# A nanobody against a BamD-like helical surface

A glutamate projects from a helix of the target, and the starting nanobody's CDR2 loop gathered around it, offering hydrogen bonds from its backbone. The target is an outer membrane lipoprotein BamD-like domain-containing protein from unclassified Elusimicrobiota, possibly a single domain of it. All structures and binding outcomes here were computed, not measured.

Target: MKKLIVLVLIFGGLWSYASRRFNFSDILAYAKKHQSSSWAPKVVYSVGLVYYQRAEYAKSQEAFTQLLTDYPTGQYTPKALLRLSEVAEETRDFEAARTALSRFFEEYPDHPDIQLAQKRYELVRNH

Starting nanobody: QVQLQESGGGLVQAGGSLRLSCAASERTISDYAVGWFRQAPGREREFLAQIFGKSGVKYYAESVKDRTTISRDNAKNTVYLEMNNLNADDTGIYFCAAEGLDPRNPLTLTEYWGQGTQVTVSS

Backbone model:
């Protein structure tokens, strides 16, 4: 019983330490190394979302920027454009937000989220 | 680089209409998203409308959408702004701007502005 309790505390402590020090830059670099793999854009998108949910907006913006640079078209591209516009507003990078939305309107004019994008564009354009 | 020239400004009676022209030179206007803006004295520049180049999508600011039309004539290389039911609050300098996405760097937006045309609305 004491040996099991000690192992749980050591494992929990190692997990807590590792999770606080973990950053997703190694995962993003690995996905970039495997850029042609079908799983890579999903991983990059997911990292961008995790950083966004943790309110790490600069790192989130970096992840979505990598996705859009490496995958100019694809399944995740329109979603990443909308996410980048949201994240860029949080970092007050209104030029990046405007650019992402302008590209969304040019490339995905029939996308179901077009009305949401239009509302965001007016706010960004006036800023 | 694209060069823009606004025209069609001047004195307009309240309740009247305006039709502004944004003529492009050096480049094809349909390669750009073209917007119209205005600046009243003592106010910040205000977005009015935009027409996107490739998609042709049109967007209007909520405050003016019921009386404003943006259009493009590719043969004349010109974008137009029509606005009806003018009032004194519509007085200001009207600008067109062209936005180009860099095809080699699609996260870069370059913006080109015209000189502006004065619109004055009188009673």
């Amino acid at each position: 019983m004491k040996k099991l309790i000690v192992l749980v505390l050591i494992f929990g402590g190692l997990w807590s330490y590792a999770s606080r020090r973990f950053n997703f830059s190694d995962i993003l670099a690995y996905a970039k190394k495997h850029q042609s793999s079908s799983w890579a854009p999903k991983v990059v998108y997911s990292v961008g979302l995790v950083y966004y949910q943790r309110a790490e907006y600069a790192k989130s913006q970096e992840a979505f920027t990598q996705l859009l640079t490496d995958y100019p078209t694809g399944q995740y591209t329109p979603k990443a454009l909308l996410r980048l516009s949201e994240v860029a507003e949080e970092t007050r990078d209104f030029e990046a937000a405007r650019t992402a939305l302008s590209r969304f309107f040019e490339e995905y004019p029939d996308h179901p989220d077009i009305q949401l994008a239009q509302k965001r564009y007016e706010l960004v354009r006036n800023h | 680089q694209v060069q823009l020239q606004e025209s069609g400004g001047g004195l307009v009676q309240a309740g009247g209409s305006l039709r502004l022209s944004c003529a492009a030179s050096e480049r094809t206007i349909s390669d750009y998203a073209v917007g119209w803006f205005r600046q009243a004295p003592g106010r910040e520049r205000e977005f009015l409308a935009q027409i996107f180049g490739k998609s042709g999508v049109k967007y209007y600011a909520e405050s003016v959408k019921d009386r404003t039309t943006i259009s493009r004539d590719n043969a004349k290389n010109t974008v137009y702004l029509e606005m009806n039911n003018l009032n004194a609050d519509d007085t200001g300098i009207y600008f067109c701007a062209a936005e180009g996405l860099d095809p080699r760097n699609p996260l870069t937006l370059t913006e080109y502005w015209g000189q502006g045309t004065q619109v004055t609305v009188s009673s």

Numbering is sequential along each chain, without antibody conventions. That glutamate is target Glu106. Nearby, the binder's CDR3 lay across target Arg98 and Arg103, while its framework and Tyr59 met the helix carrying target Tyr121 and Arg125. Every substitution was made in the binder and compared with the running best, initially the starting design.

## The CDR2 turn

Ser55→Asp came out far behind in the prediction. Binder Ser55 had hydrogen-bonded to the backbone of target Phe105, used its own backbone to bond to target Glu106, and rested against that glutamate and target Pro109. Aspartate gave no reliable pose. It cannot donate a side-chain hydrogen bond as serine does, and its charge may have repelled the glutamate.

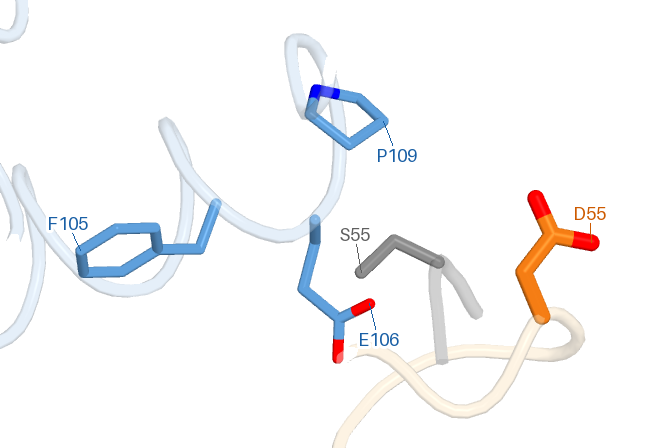
Ser55→Asp laid onto the earlier pose by target Phe105, Glu106 and Pro109, with the old side chain gray, the new one orange and target residues blue. In every panel, a dashed line is a polar contact in that particular model; the text counts only contacts that most of the models share.

Ser55→Tyr was also far inferior by the score, and the complex could not be modelled with confidence. Tyrosine has a hydroxyl, but carries it at the end of a large ring, probably too far out to replace serine's bond to target Phe105.

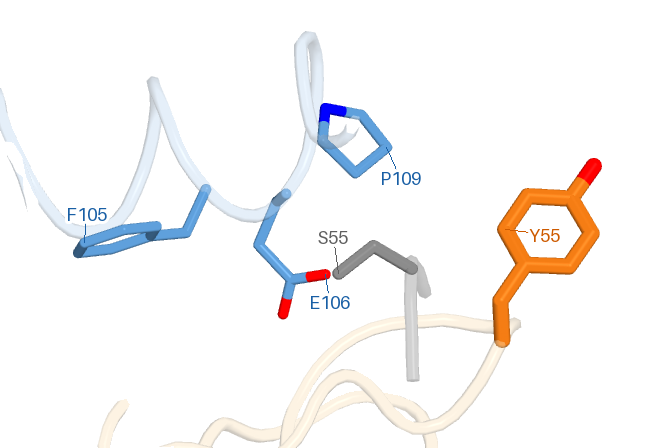
Ser55→Tyr laid onto the earlier pose, with target Phe105, Glu106 and Pro109.

Gly53→Lys decreased predicted affinity. This CDR2 position kept its backbone bond to target Glu106, and the lysine added packing against it but no salt bridge. Elsewhere, binder Leu109 lost contact with target Arg98. Glycine allows backbone shapes that other residues resist, so a side chain may have strained the turn.

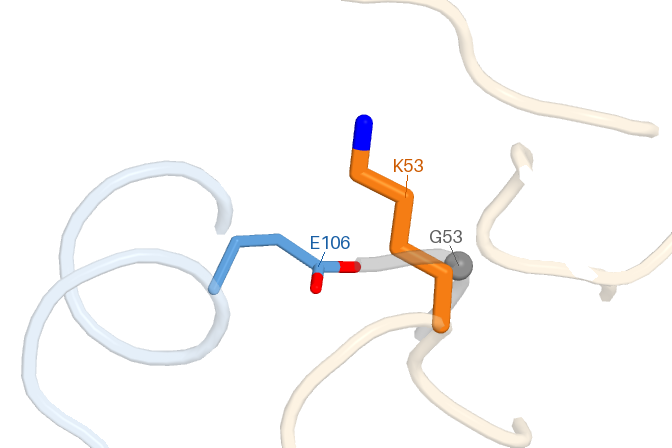
Gly53→Lys beside target Glu106.

With Ser55→Met, predicted affinity fell sharply. No dependable pose replaced the one in which serine had met target Phe105, Glu106 and Pro109. Methionine is flexible and uncharged, which suggests that added length and a missing hydroxyl were enough to upset this spot.

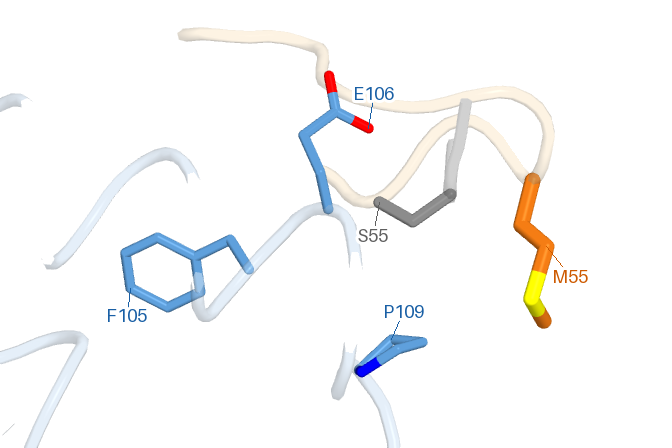
Ser55→Met laid onto the earlier pose near target Phe105, Glu106 and Pro109.

## Around the helix carrying Arg98 and Glu106

Leu109→Phe, in CDR3, came out behind in the prediction. The ring lay on target Arg98 and Thr99, just as leucine had. Farther away, binder Tyr59 lost its contacts with target Gln118, binder Gln50 stopped packing on target Tyr121, and binder Glu62 approached the like-charged target Glu122. The bulkier residue may have nudged the whole nanobody.

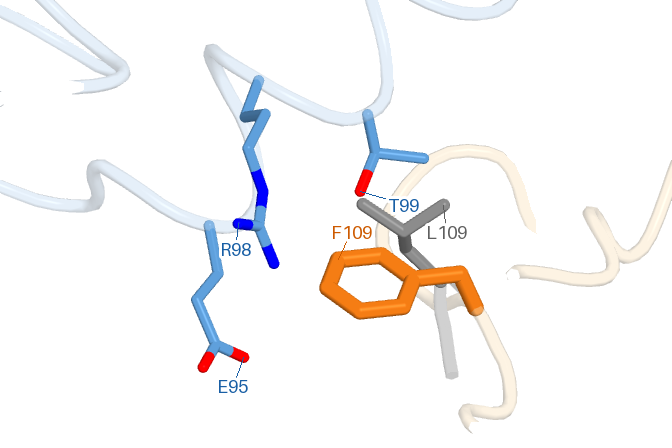
Leu109→Phe with target Glu95, Arg98 and Thr99.

Ser55→Thr was inferior by the score, though less severely than the earlier substitutions there. Threonine retained the bond to target Phe105 and the packing on Glu106 and Pro109, but the backbone bond to Glu106 disappeared. Even one extra methyl group seemed to disturb the fit.

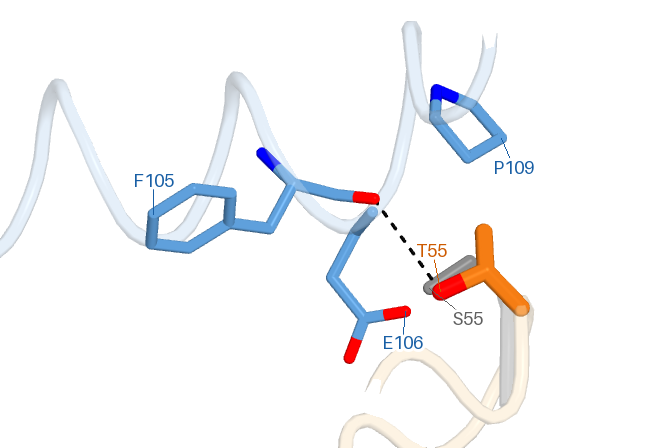
Ser55→Thr against target Phe105, Glu106 and Pro109.

Ala33→Asp, in CDR1, was predicted to be very damaging. The alanine had only grazed target Glu106, and the aspartate design yielded no trustworthy pose. A carboxylate so near that glutamate would plausibly repel it. A residue that makes little contact can still be tightly constrained.

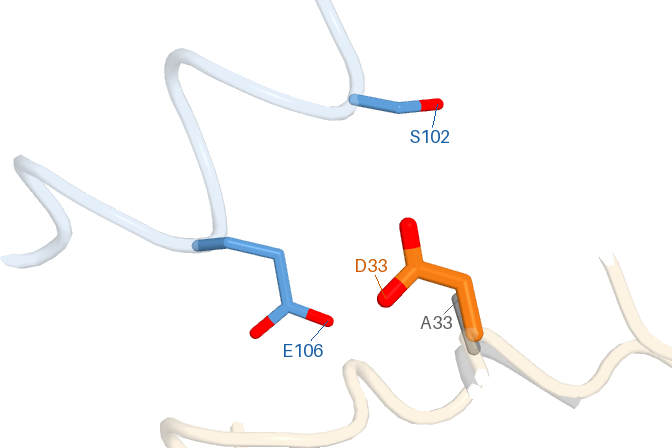
Ala33→Asp laid onto the earlier pose, with target Ser102 and Glu106.

## The CDR3 loop

Gly100→Leu came out far ahead in the prediction and became the running best. Neither residue touched the target consistently, so the effect was probably indirect. Binder Leu101 gained packing on target Ser102 and Glu106, and binder Lys54 formed a salt bridge with target Glu107. In exchange, binder Glu99 lost its bond to target Ser102, Tyr59 its bond to the target Gln118 backbone, and Gln50 its packing on target Tyr121. Replacing a flexible glycine may have steadied CDR3 in a useful shape.

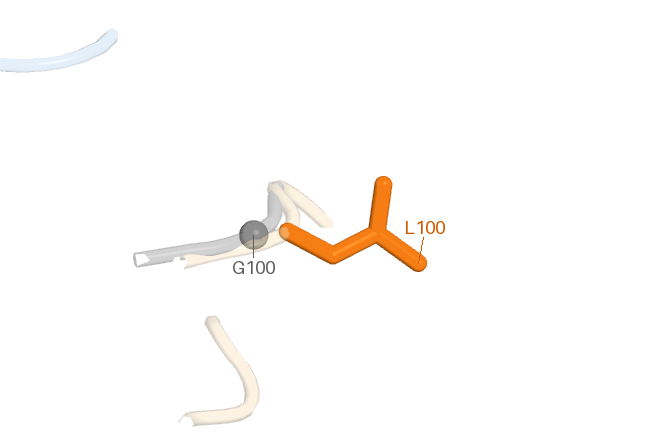
Gly100→Leu, with no target residue near enough to draw.

Asn105→Met, made with Leu100 in place, was predicted to be tolerated. The asparagine's backbone had bonded to target Arg103, whereas methionine made no lasting contact. That bond appeared dispensable, but without a gain the substitution was not kept.

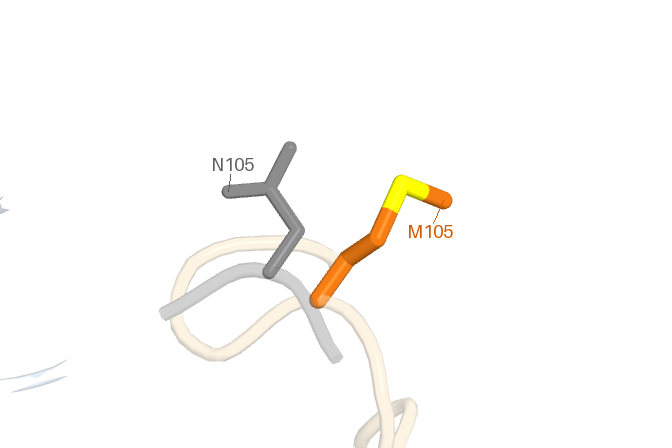
Asn105→Met, with no target residue within drawing range.

Leu101→Val lowered predicted affinity. Leucine had spanned target Ser102, Arg103 and Glu106, while the shorter valine met Thr99 and Arg103. Binder Asp102 and Asn105 also lost their backbone bonds to target Arg103, and the salt bridge from binder Lys54 vanished. Leucine's reach probably helped seat the loop along the helix.

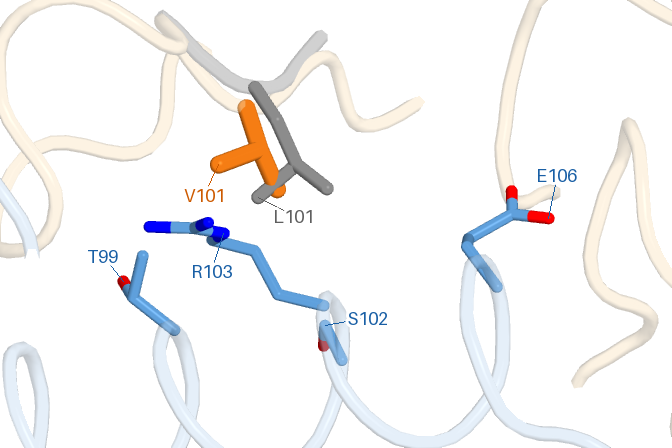
Leu101→Val among target Thr99, Ser102, Arg103 and Glu106.

## Contacts from Arg103 to Gln118

Ser55→Lys was predicted to be highly damaging, and no convincing pose emerged. A positive charge might seem suited to the acidic target residues nearby, but lysine's long chain presumably could not reproduce serine's close fit against target Phe105 and Glu106.

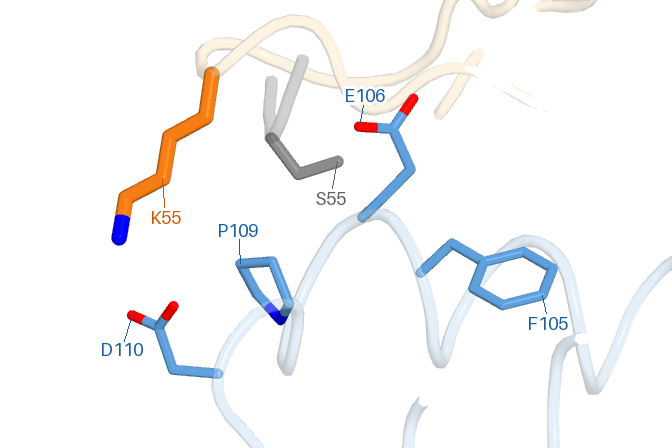
Ser55→Lys laid onto the earlier pose, with target Phe105, Glu106, Pro109 and Asp110.

Asp102→Asn left predicted affinity essentially unchanged and was not carried forward. Both versions of this CDR3 residue bonded to target Arg103 through the backbone, which may explain why removing the side-chain charge mattered so little.

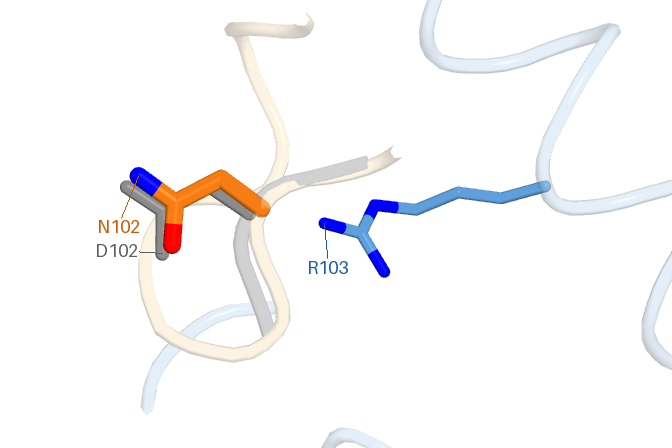
Asp102→Asn beside target Arg103.

Val57→Phe was superior by the score and joined Leu100 in the running best. In CDR2, valine had touched target Phe105 and Pro109. Phenylalanine kept those contacts and extended to target Ile114 and Gln118, while binder Glu62 regained a backbone bond to target Glu122. The ring likely covered more of this largely nonpolar patch.

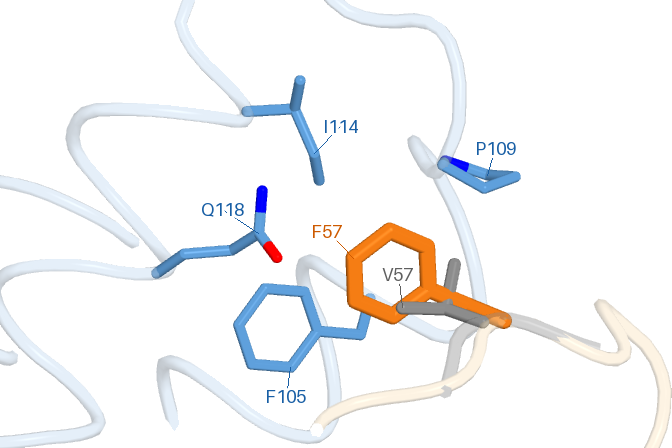
Val57→Phe against target Phe105, Pro109, Ile114 and Gln118.

Phe57→Tyr came out level in the prediction, so phenylalanine stayed. Tyrosine covered the same patch and added a hydrogen bond to target Gln118. Such a bond may do little more than replace one to water, and the ring appeared to supply the benefit.

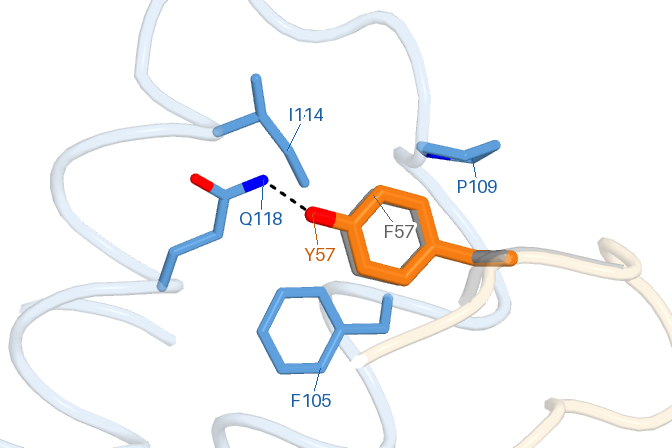
Phe57→Tyr with target Phe105, Pro109, Ile114 and Gln118.

Gly53→Asn fell behind the running best in the prediction. The backbone bond to target Glu106 survived, so the contacts do not explain the loss. Together with the lysine result, it suggested that the turn preferred having no side chain here.

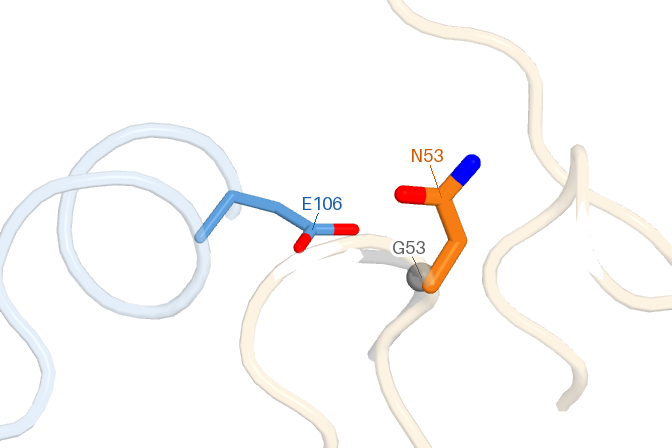
Gly53→Asn next to target Glu106.

For Ser55→Arg, predicted affinity decreased steeply. Arginine formed a salt bridge with target Asp110, but serine's contacts were gone and the nanobody shifted. Binder Gly53 and Lys54 lost their backbone bonds to target Glu106, and Phe52 no longer lay against it. The new charge pair apparently could not compensate for dislodging the turn.

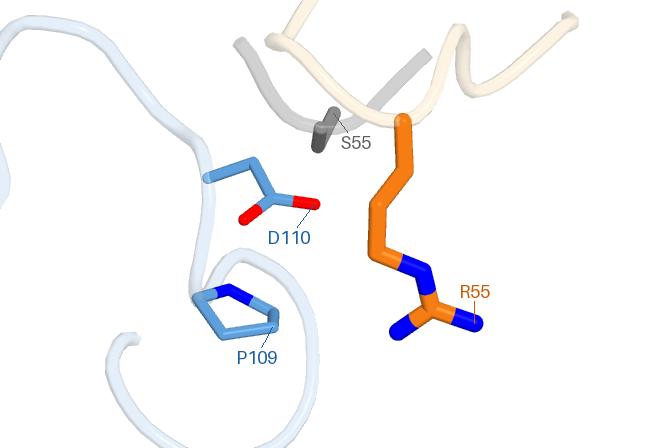
Ser55→Arg with the old binder laid onto the new pose, showing target Pro109 and Asp110.

## The whole interface

The overall best design was Val57→Phe + Gly100→Leu. It came out far ahead of the start in the prediction, with a confidently modelled interface.

Final nanobody: QVQLQESGGGLVQAGGSLRLSCAASERTISDYAVGWFRQAPGREREFLAQIFGKSGFKYYAESVKDRTTISRDNAKNTVYLEMNNLNADDTGIYFCAAELLDPRNPLTLTEYWGQGTQVTVSS

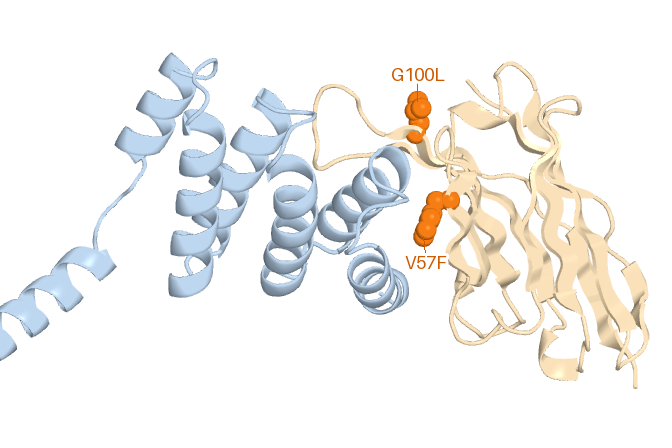
The final complex, with the target pale blue, the binder pale orange and the side chains that differ from the start as orange spheres.

For this target, the predictions favor a compact CDR2 turn that presents its backbone to target Glu106, with glycine at binder position 53 and serine at 55. They favor an aromatic ring at 57 over the patch by target Phe105 and Ile114. In CDR3, they prefer leucine at 100, probably for loop shape, at 101 for reach along the helix, and at 109 against target Arg98 and Thr99. Binder positions 102 and 105 each tolerated the alternative tried.

Other modelled contacts went untested: binder Glu99 and Glu111 paired with target Arg98, Phe52 lay on the Glu106 helix, Tyr59 met target Tyr121 and Glu122, and Phe37 and Phe47 packed on target Arg125. The predictions argue against an acidic residue near target Glu106, a side chain at binder position 53, anything larger than serine at 55, shortening Leu101 or enlarging Leu109.